# Fitting a nanobody to a HigA antidote protein

The target, a bacterial addiction module antidote protein of the HigA family, poses a problem of mixed chemistry. Its helices place leucines and alanines beside charged glutamate and arginine, while nearby loops add polar side chains and backbone groups. A binder has to cover the greasy patches without stranding their polar neighbours.

Target sequence: MDKQTERFEGGQIESVSQMSAQPKNGLRAIHPGEVLREDYLAPLNMSVNALASALRTALSKVEAVVLEQREVDAELALRLARFFGGDAESWLNLQQAYDLKVALRAHGSRIEAEVTPRADHP

Starting nanobody (VHH): QVQLVESGGGLVQAGGSLRLSCAASGSISNIIIMGWYRQAPGKQRELVAAITDSGYTKYADSVKGRFTLSRDNAKNTVYLQMNSLKPEDTAVYYCNVLSRGSYWGQGTQVTVSS

Modelled complex:
Amino acid sequence: MDKQTERFEGGQIESVSQMSAQPKNGLRAIHPGEVLREDYLAPLNMSVNALASALRTALSKVEAVVLEQREVDAELALRLARFFGGDAESWLNLQQAYDLKVALRAHGSRIEAEVTPRADHP
Amino acid sequence: QVQLVESGGGLVQAGGSLRLSCAASGSISNIIIMGWYRQAPGKQRELVAAITDSGYTKYADSVKGRFTLSRDNAKNTVYLQMNSLKPEDTAVYYCNVLSRGSYWGQGTQVTVSS
């Protein structure tokens, strides 16, 4: 829960090489795979293969998520919550936030130009 | 505890090639992922290419077909062969190694002139 906040705060530590240009206000789109790598695999020194085995999930699926090629779906979220603790909704919320930020960057200006707000909508 | 030595950056004309190298040393117990990120001024850092310990490799869409990531496990070294370079590839390139922590190189500048 505070891991995302902790990462942003940690990302501003004096290590110039990795995080110096990232905004502190959370504008960066953070894929759940980054959270999985940085907050789970790294601190536990757990290989992707070991995780896939523990989750009883295909290695290729877990590798794709870890490298941000694939989303965390509901089944994977349930397996992650079972294995690491917490709840599956936390993983799905991360995925939703990521998807929205990516879509906004890719399509936001076009949508704003193409779609007129309903005049009487509050 | 993990030290990263990056090399191979520089200035090159569009259409040219560069080869980046990143060697990891120190207290390396298990390398989970090795790869390269890049950051251009005013832009967010983006993943360029990464490889897992099983050999699974990912490339950013913008570099597919032009960049090739390879690994020498005996030397704990990852290489990024960058061909057909474009001005938009201009950035600071950072090596990242995921092991008992997440370790980053100091960055190497790649500049592609038109």

The structures here are computed, and every verdict rests on a prediction about the interface, with no affinity measured. Numbering is sequential along each chain and follows no antibody scheme. Each trial makes one change to the working design, the best nanobody so far, and is compared with it.

## CDR2 and the surface it faces

Q: Trial 1 lengthens an acidic side chain in CDR2. What does D53E do?

A: Predicted affinity is higher, and the change is kept. D53 only grazes target S47 and V48, and E53 has no steady contact, but the pose shifts. Binder N30 now packs against target N45 and hydrogen-bonds to its backbone, while binder I32 trades target N45, M46 and S47 for A42. The benefit probably comes indirectly, from this reseating of CDR1.

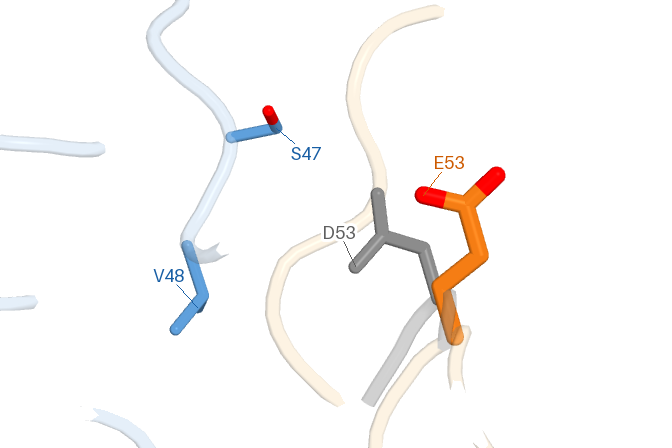
D53E near target S47 and V48, with the old side chain in gray, the new one in orange and target residues in blue. Only one of the repeated predictions is pictured each time, with dashes for its possible hydrogen bonds; the text goes by what most predictions agree on, which may be fewer bonds.

Q: Trial 2 replaces a CDR2 tyrosine with leucine. How does Y56L fare?

A: It is more likely to bind, by the model, and joins D53E in the working design. Leucine keeps tyrosine's packing on target E63, A64 and L67 but gives up a hydrogen bond to Q69. The backbones of binder S54 and T57 gain bonds to target E63 and Q69 respectively, and binder K58 leaves Q69. Removing the rigid ring may let the loop settle more favorably.

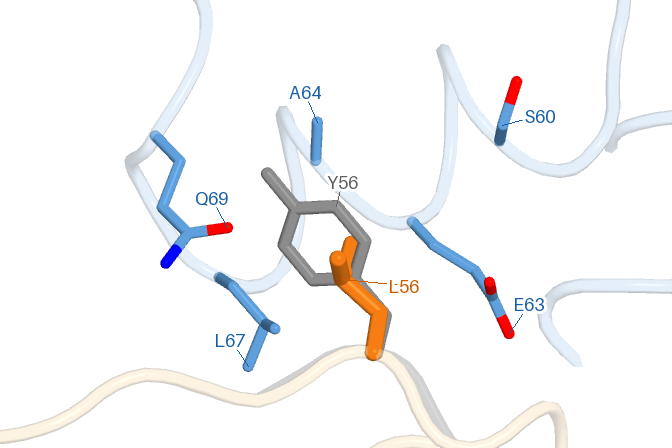
Y56L near target E63, A64, L67 and Q69, with the old binder laid onto the new pose.

Q: Trial 3 removes a methyl group from CDR2. What follows from T52S?

A: Predicted affinity is lower, so T52 stays. Both side chains hydrogen-bond to target E63 and pack against it, but only threonine also reaches L67. Its methyl appears to supply useful nonpolar contact beside the polar one.

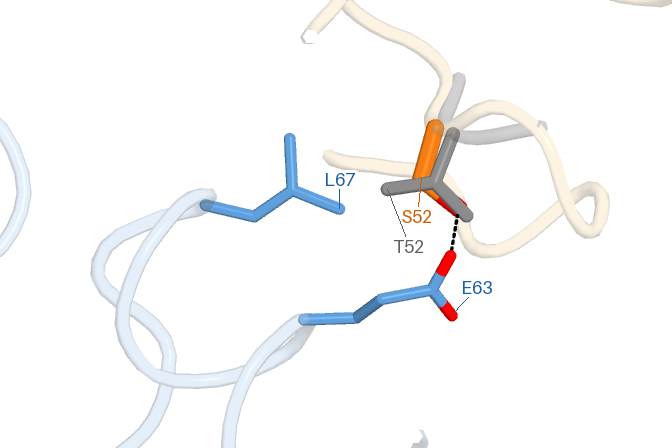
T52S beside target E63 and L67.

Q: Trial 4 puts an aromatic ring into CDR2. How does T57Y compare?

A: This variant is far less likely to bind, by the model, and is dropped. The backbone hydrogen bond to target Q69 survives, but the pose shifts and binder K58 loses its salt bridge to target E68. The ring gains no contact and may disturb its neighbour's placement.

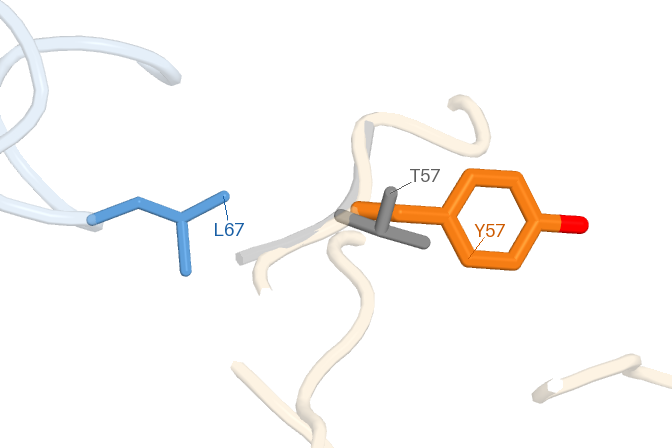
T57Y near target L67.

## The loops near target A42 and N45

Q: Trial 5 lengthens a polar residue in CDR1. What is the effect of S29Q?

A: Predicted affinity is about the same, and S29 remains. The pose shifts, yet glutamine, like serine, merely brushes target N45. The extra reach finds no new partner.

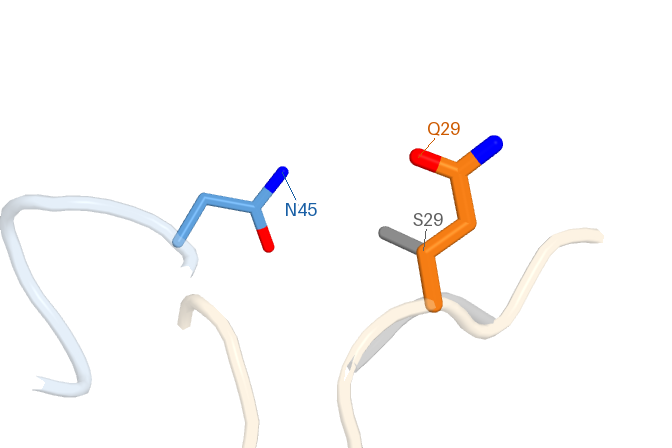
S29Q beside target N45.

Q: Trial 6 removes a side chain from CDR3. What happens with S99G?

A: Predicted affinity is far lower, and the change is discarded. Either residue hardly meets target A42, so local contacts explain little. As the pose shifts, binder W104 reaches target G10, but binder N30 loses a hydrogen bond to N45 and its packing on M46, and binder S54 loses its backbone bond to E63. Glycine's flexibility may unsettle CDR3 and, through it, the whole fit.

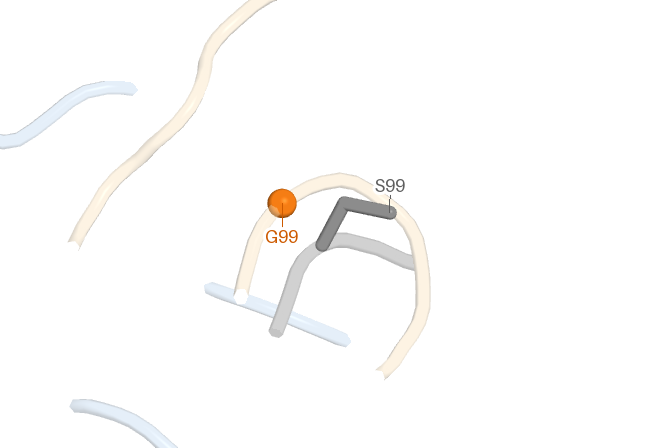
S99G, with no target residue close enough to be drawn.

Q: Trial 7 exchanges a CDR1 amide for a phenol. How does N30Y do?

A: By the model it is less likely to bind, so N30 is retained. Tyrosine still lies against target N45, M46 and S47, but asparagine's hydrogen bonds to N45, including that to its backbone, disappear. This loop seems to need a compact polar partner, for which packing alone is a poor substitute.

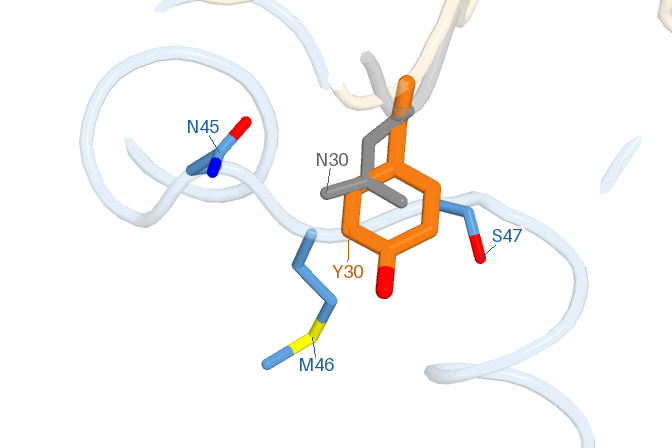
N30Y against target N45, M46 and S47.

## CDR2 around target E63 and L67

Q: Trial 8 makes a CDR2 lysine shorter and neutral. What comes of K58N?

A: Predicted affinity is much lower, and K58 stays. Lysine packs on target L67, hydrogen-bonds to its backbone and forms a salt bridge with E68. The variant adopts a different pose, with N58 against target P43 and L44 and bonded to the P43 backbone. Lysine's reach and charge probably help anchor the original arrangement.

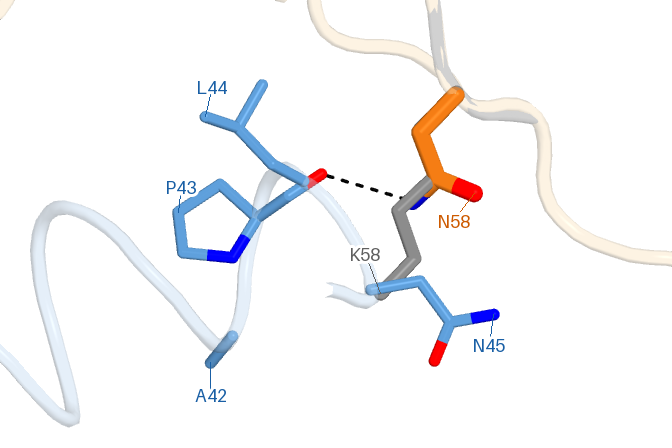
K58N near target P43 and L44, with the old binder laid onto the new pose.

Q: Trial 9 introduces a long, basic side chain into CDR2. How does A50K fare?

A: The model makes it far less likely to bind, and it is set aside. Alanine scarcely reaches target L67. Lysine packs there, but brings its positive charge close to target R37. The pose shifts, with binder L98 gaining target A42 and binder N30 losing M46. Repulsion plausibly outweighs the added packing.

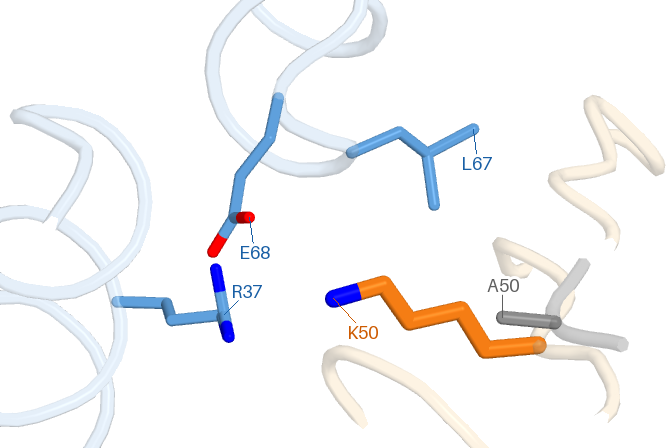
A50K near target R37, L67 and E68.

Q: Trial 10 moves a CDR2 hydroxyl onto a ring. What does S54Y do?

A: Predicted affinity is far lower, so serine is kept. S54 hydrogen-bonds to target E63 through both side chain and backbone. The variant sits in another pose altogether, with Y54 on target P23 and L104. The ring is probably too large to preserve the close approach to E63.

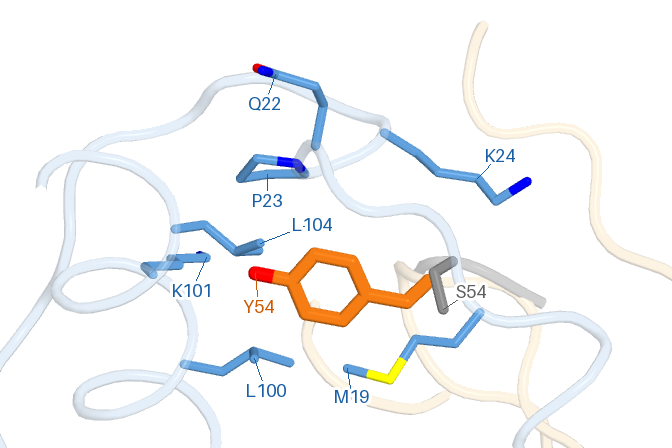
S54Y near target P23 and L104, with the old binder laid onto the new pose.

## CDR3 and the loops alongside it

Q: Trial 11 places arginine in CDR3. What is the result of S99R?

A: It is much less likely to bind, by the model, and is not carried forward. S99 has only a glancing contact with target A42, and the variant cannot be placed on the target with confidence. With no reliable contacts to inspect, the cause remains open.

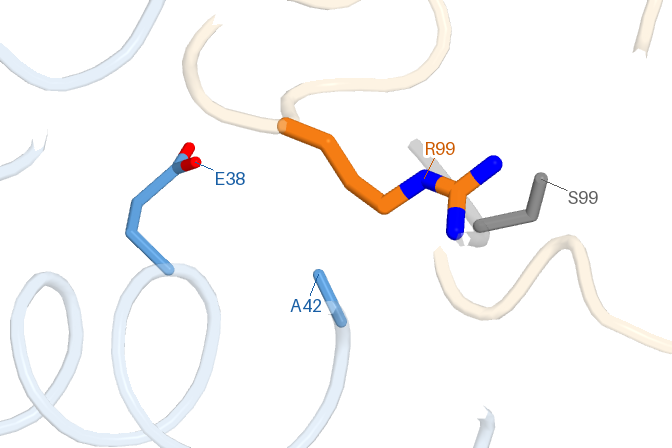
S99R near target E38 and A42, with the variant laid onto the earlier design's pose.

Q: Trial 12 swaps a CDR3 hydroxyl for an amide. How does S102N compare?

A: Predicted affinity is essentially unchanged, as is the working design. Serine skims target Q18, whereas asparagine hydrogen-bonds to E38. The new bond may only repay the cost of displacing water from those groups.

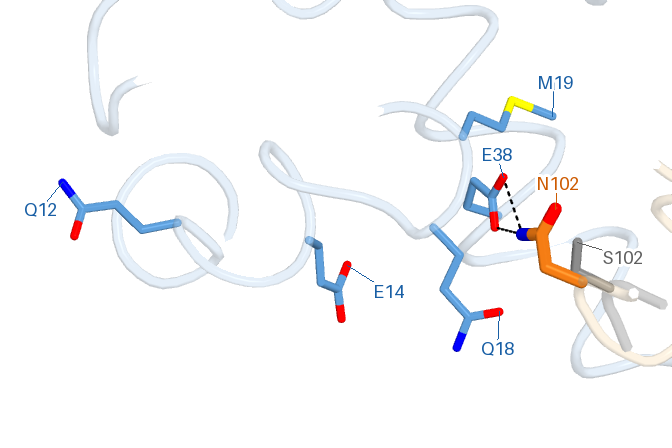
S102N near target Q18 and E38.

Q: Trial 13 makes a CDR3 leucine aromatic. What follows from L98Y?

A: Binding is less likely, by the model, so L98 remains. Tyrosine keeps the packing on target R37 and E38 and extends to A42, which binder I32 loses. In the shifted pose, binder I32 and I33 meet target R37, and binder K58 meets Q69. The added contacts bring no benefit, perhaps because the ring displaces a better-fitting neighbour.

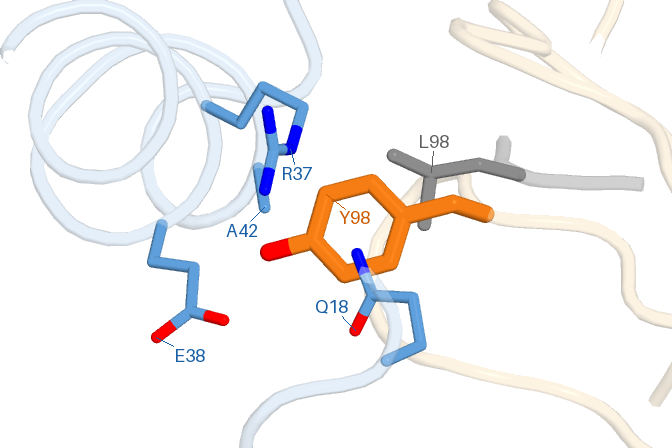
L98Y near target R37, E38 and A42.

Q: Trial 14 adds a negative charge to CDR1. What does S29D do?

A: The model finds it about as likely to bind, and serine stays. Aspartate makes the same marginal contact with target N45. Together with S29Q, this suggests a tolerant position at the rim of the interface.

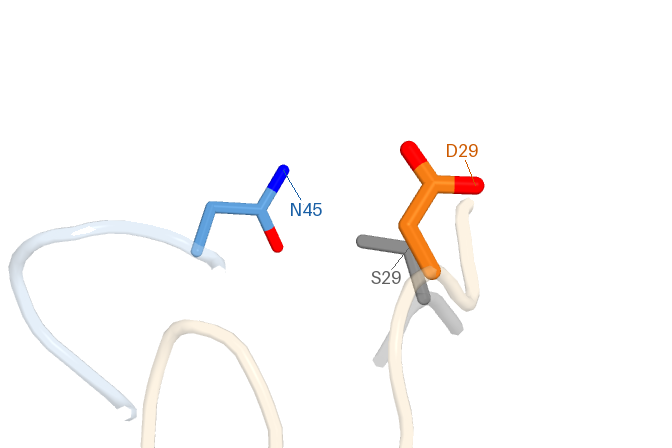
S29D beside target N45.

Q: Trial 15 turns a CDR2 leucine into arginine. How does L56R fare?

A: Predicted affinity holds roughly level, and L56 is retained. Arginine packs on target E63, A64 and L67 and restores the hydrogen bond to Q69, but the pose shifts and binder S54 loses its backbone bond to E63. These effects may cancel. Since tyrosine also bonds to Q69 and fares worse than leucine, that bond seems dispensable.

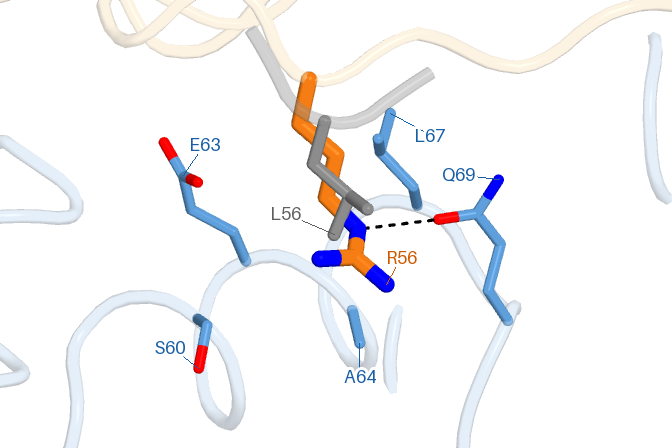
L56R near target E63, A64, L67 and Q69.

Q: Trial 16 moves the branch point of a CDR1 side chain. What is the effect of I32L?

A: Predicted affinity is lower, and isoleucine stays. Leucine still packs on target L41 and A42 and adds S47, but the pose shifts and binder N30 loses target M46. The two side chains are isomers, so the difference probably lies in shape.

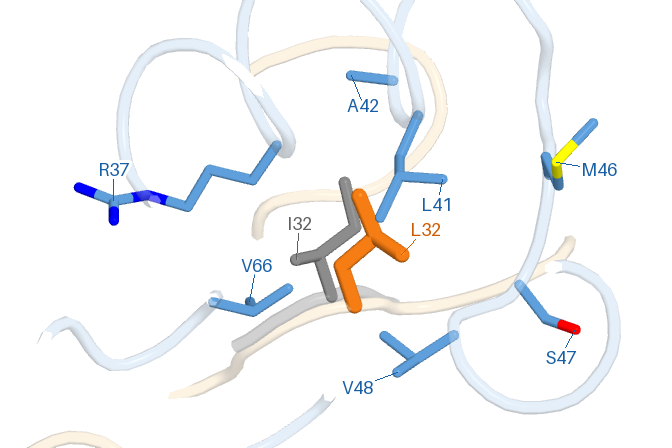
I32L near target L41, A42, M46 and S47.

Q: Trial 17 places glutamate in CDR3. What happens with S99E?

A: Predicted affinity is about the same, so the change is not adopted. Like serine, glutamate only brushes target A42. A longer side chain is evidently tolerated here, so length alone is unlikely to explain the S99R result.

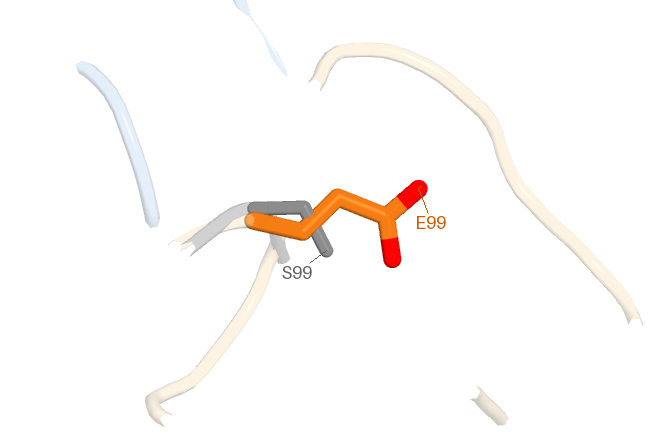
S99E, with no target residue close enough to be drawn.

## The interface as a whole

The best design carries D53E and Y56L, and its predicted affinity is far higher than that of the starting nanobody. Its interface is modelled with confidence.

Final nanobody: QVQLVESGGGLVQAGGSLRLSCAASGSISNIIIMGWYRQAPGKQRELVAAITESGLTKYADSVKGRFTLSRDNAKNTVYLQMNSLKPEDTAVYYCNVLSRGSYWGQGTQVTVSS

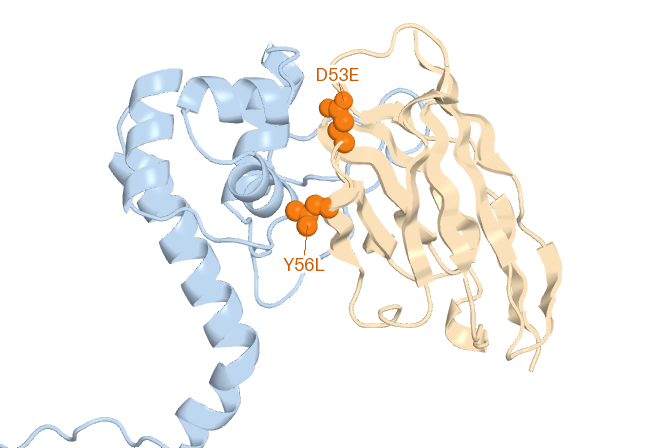
The final complex, with the target in pale blue, the binder in pale orange and the side chains that differ from the start as orange spheres.

Around target E63 to Q69, the predictions favor small hydroxyl side chains at binder T52 and S54 to engage E63, with threonine's methyl covering L67. They favor leucine or arginine over tyrosine at binder position 56, threonine over tyrosine at 57, and a long, positive K58 to reach target E68. Binder I33 adds packing on target V66 and L67, though it is untested.

Around target R37 to S47, they favor the compact amide of binder N30 for hydrogen bonding to target N45, isoleucine at 32 against target L41 and A42, and leucine at 98 along target R37 and E38. Glutamate is preferred to aspartate at binder position 53, apparently for its effect on the pose, while positions 29 and 102 tolerate the polar replacements tried.

The predictions disfavor tyrosine at binder positions 30, 54, 56, 57 and 98, lysine at 50 near target R37, and glycine or arginine at 99. Above all, they favor side chains that fit their own patch while leaving their neighbours' hydrogen bonds, packing and salt bridge in place.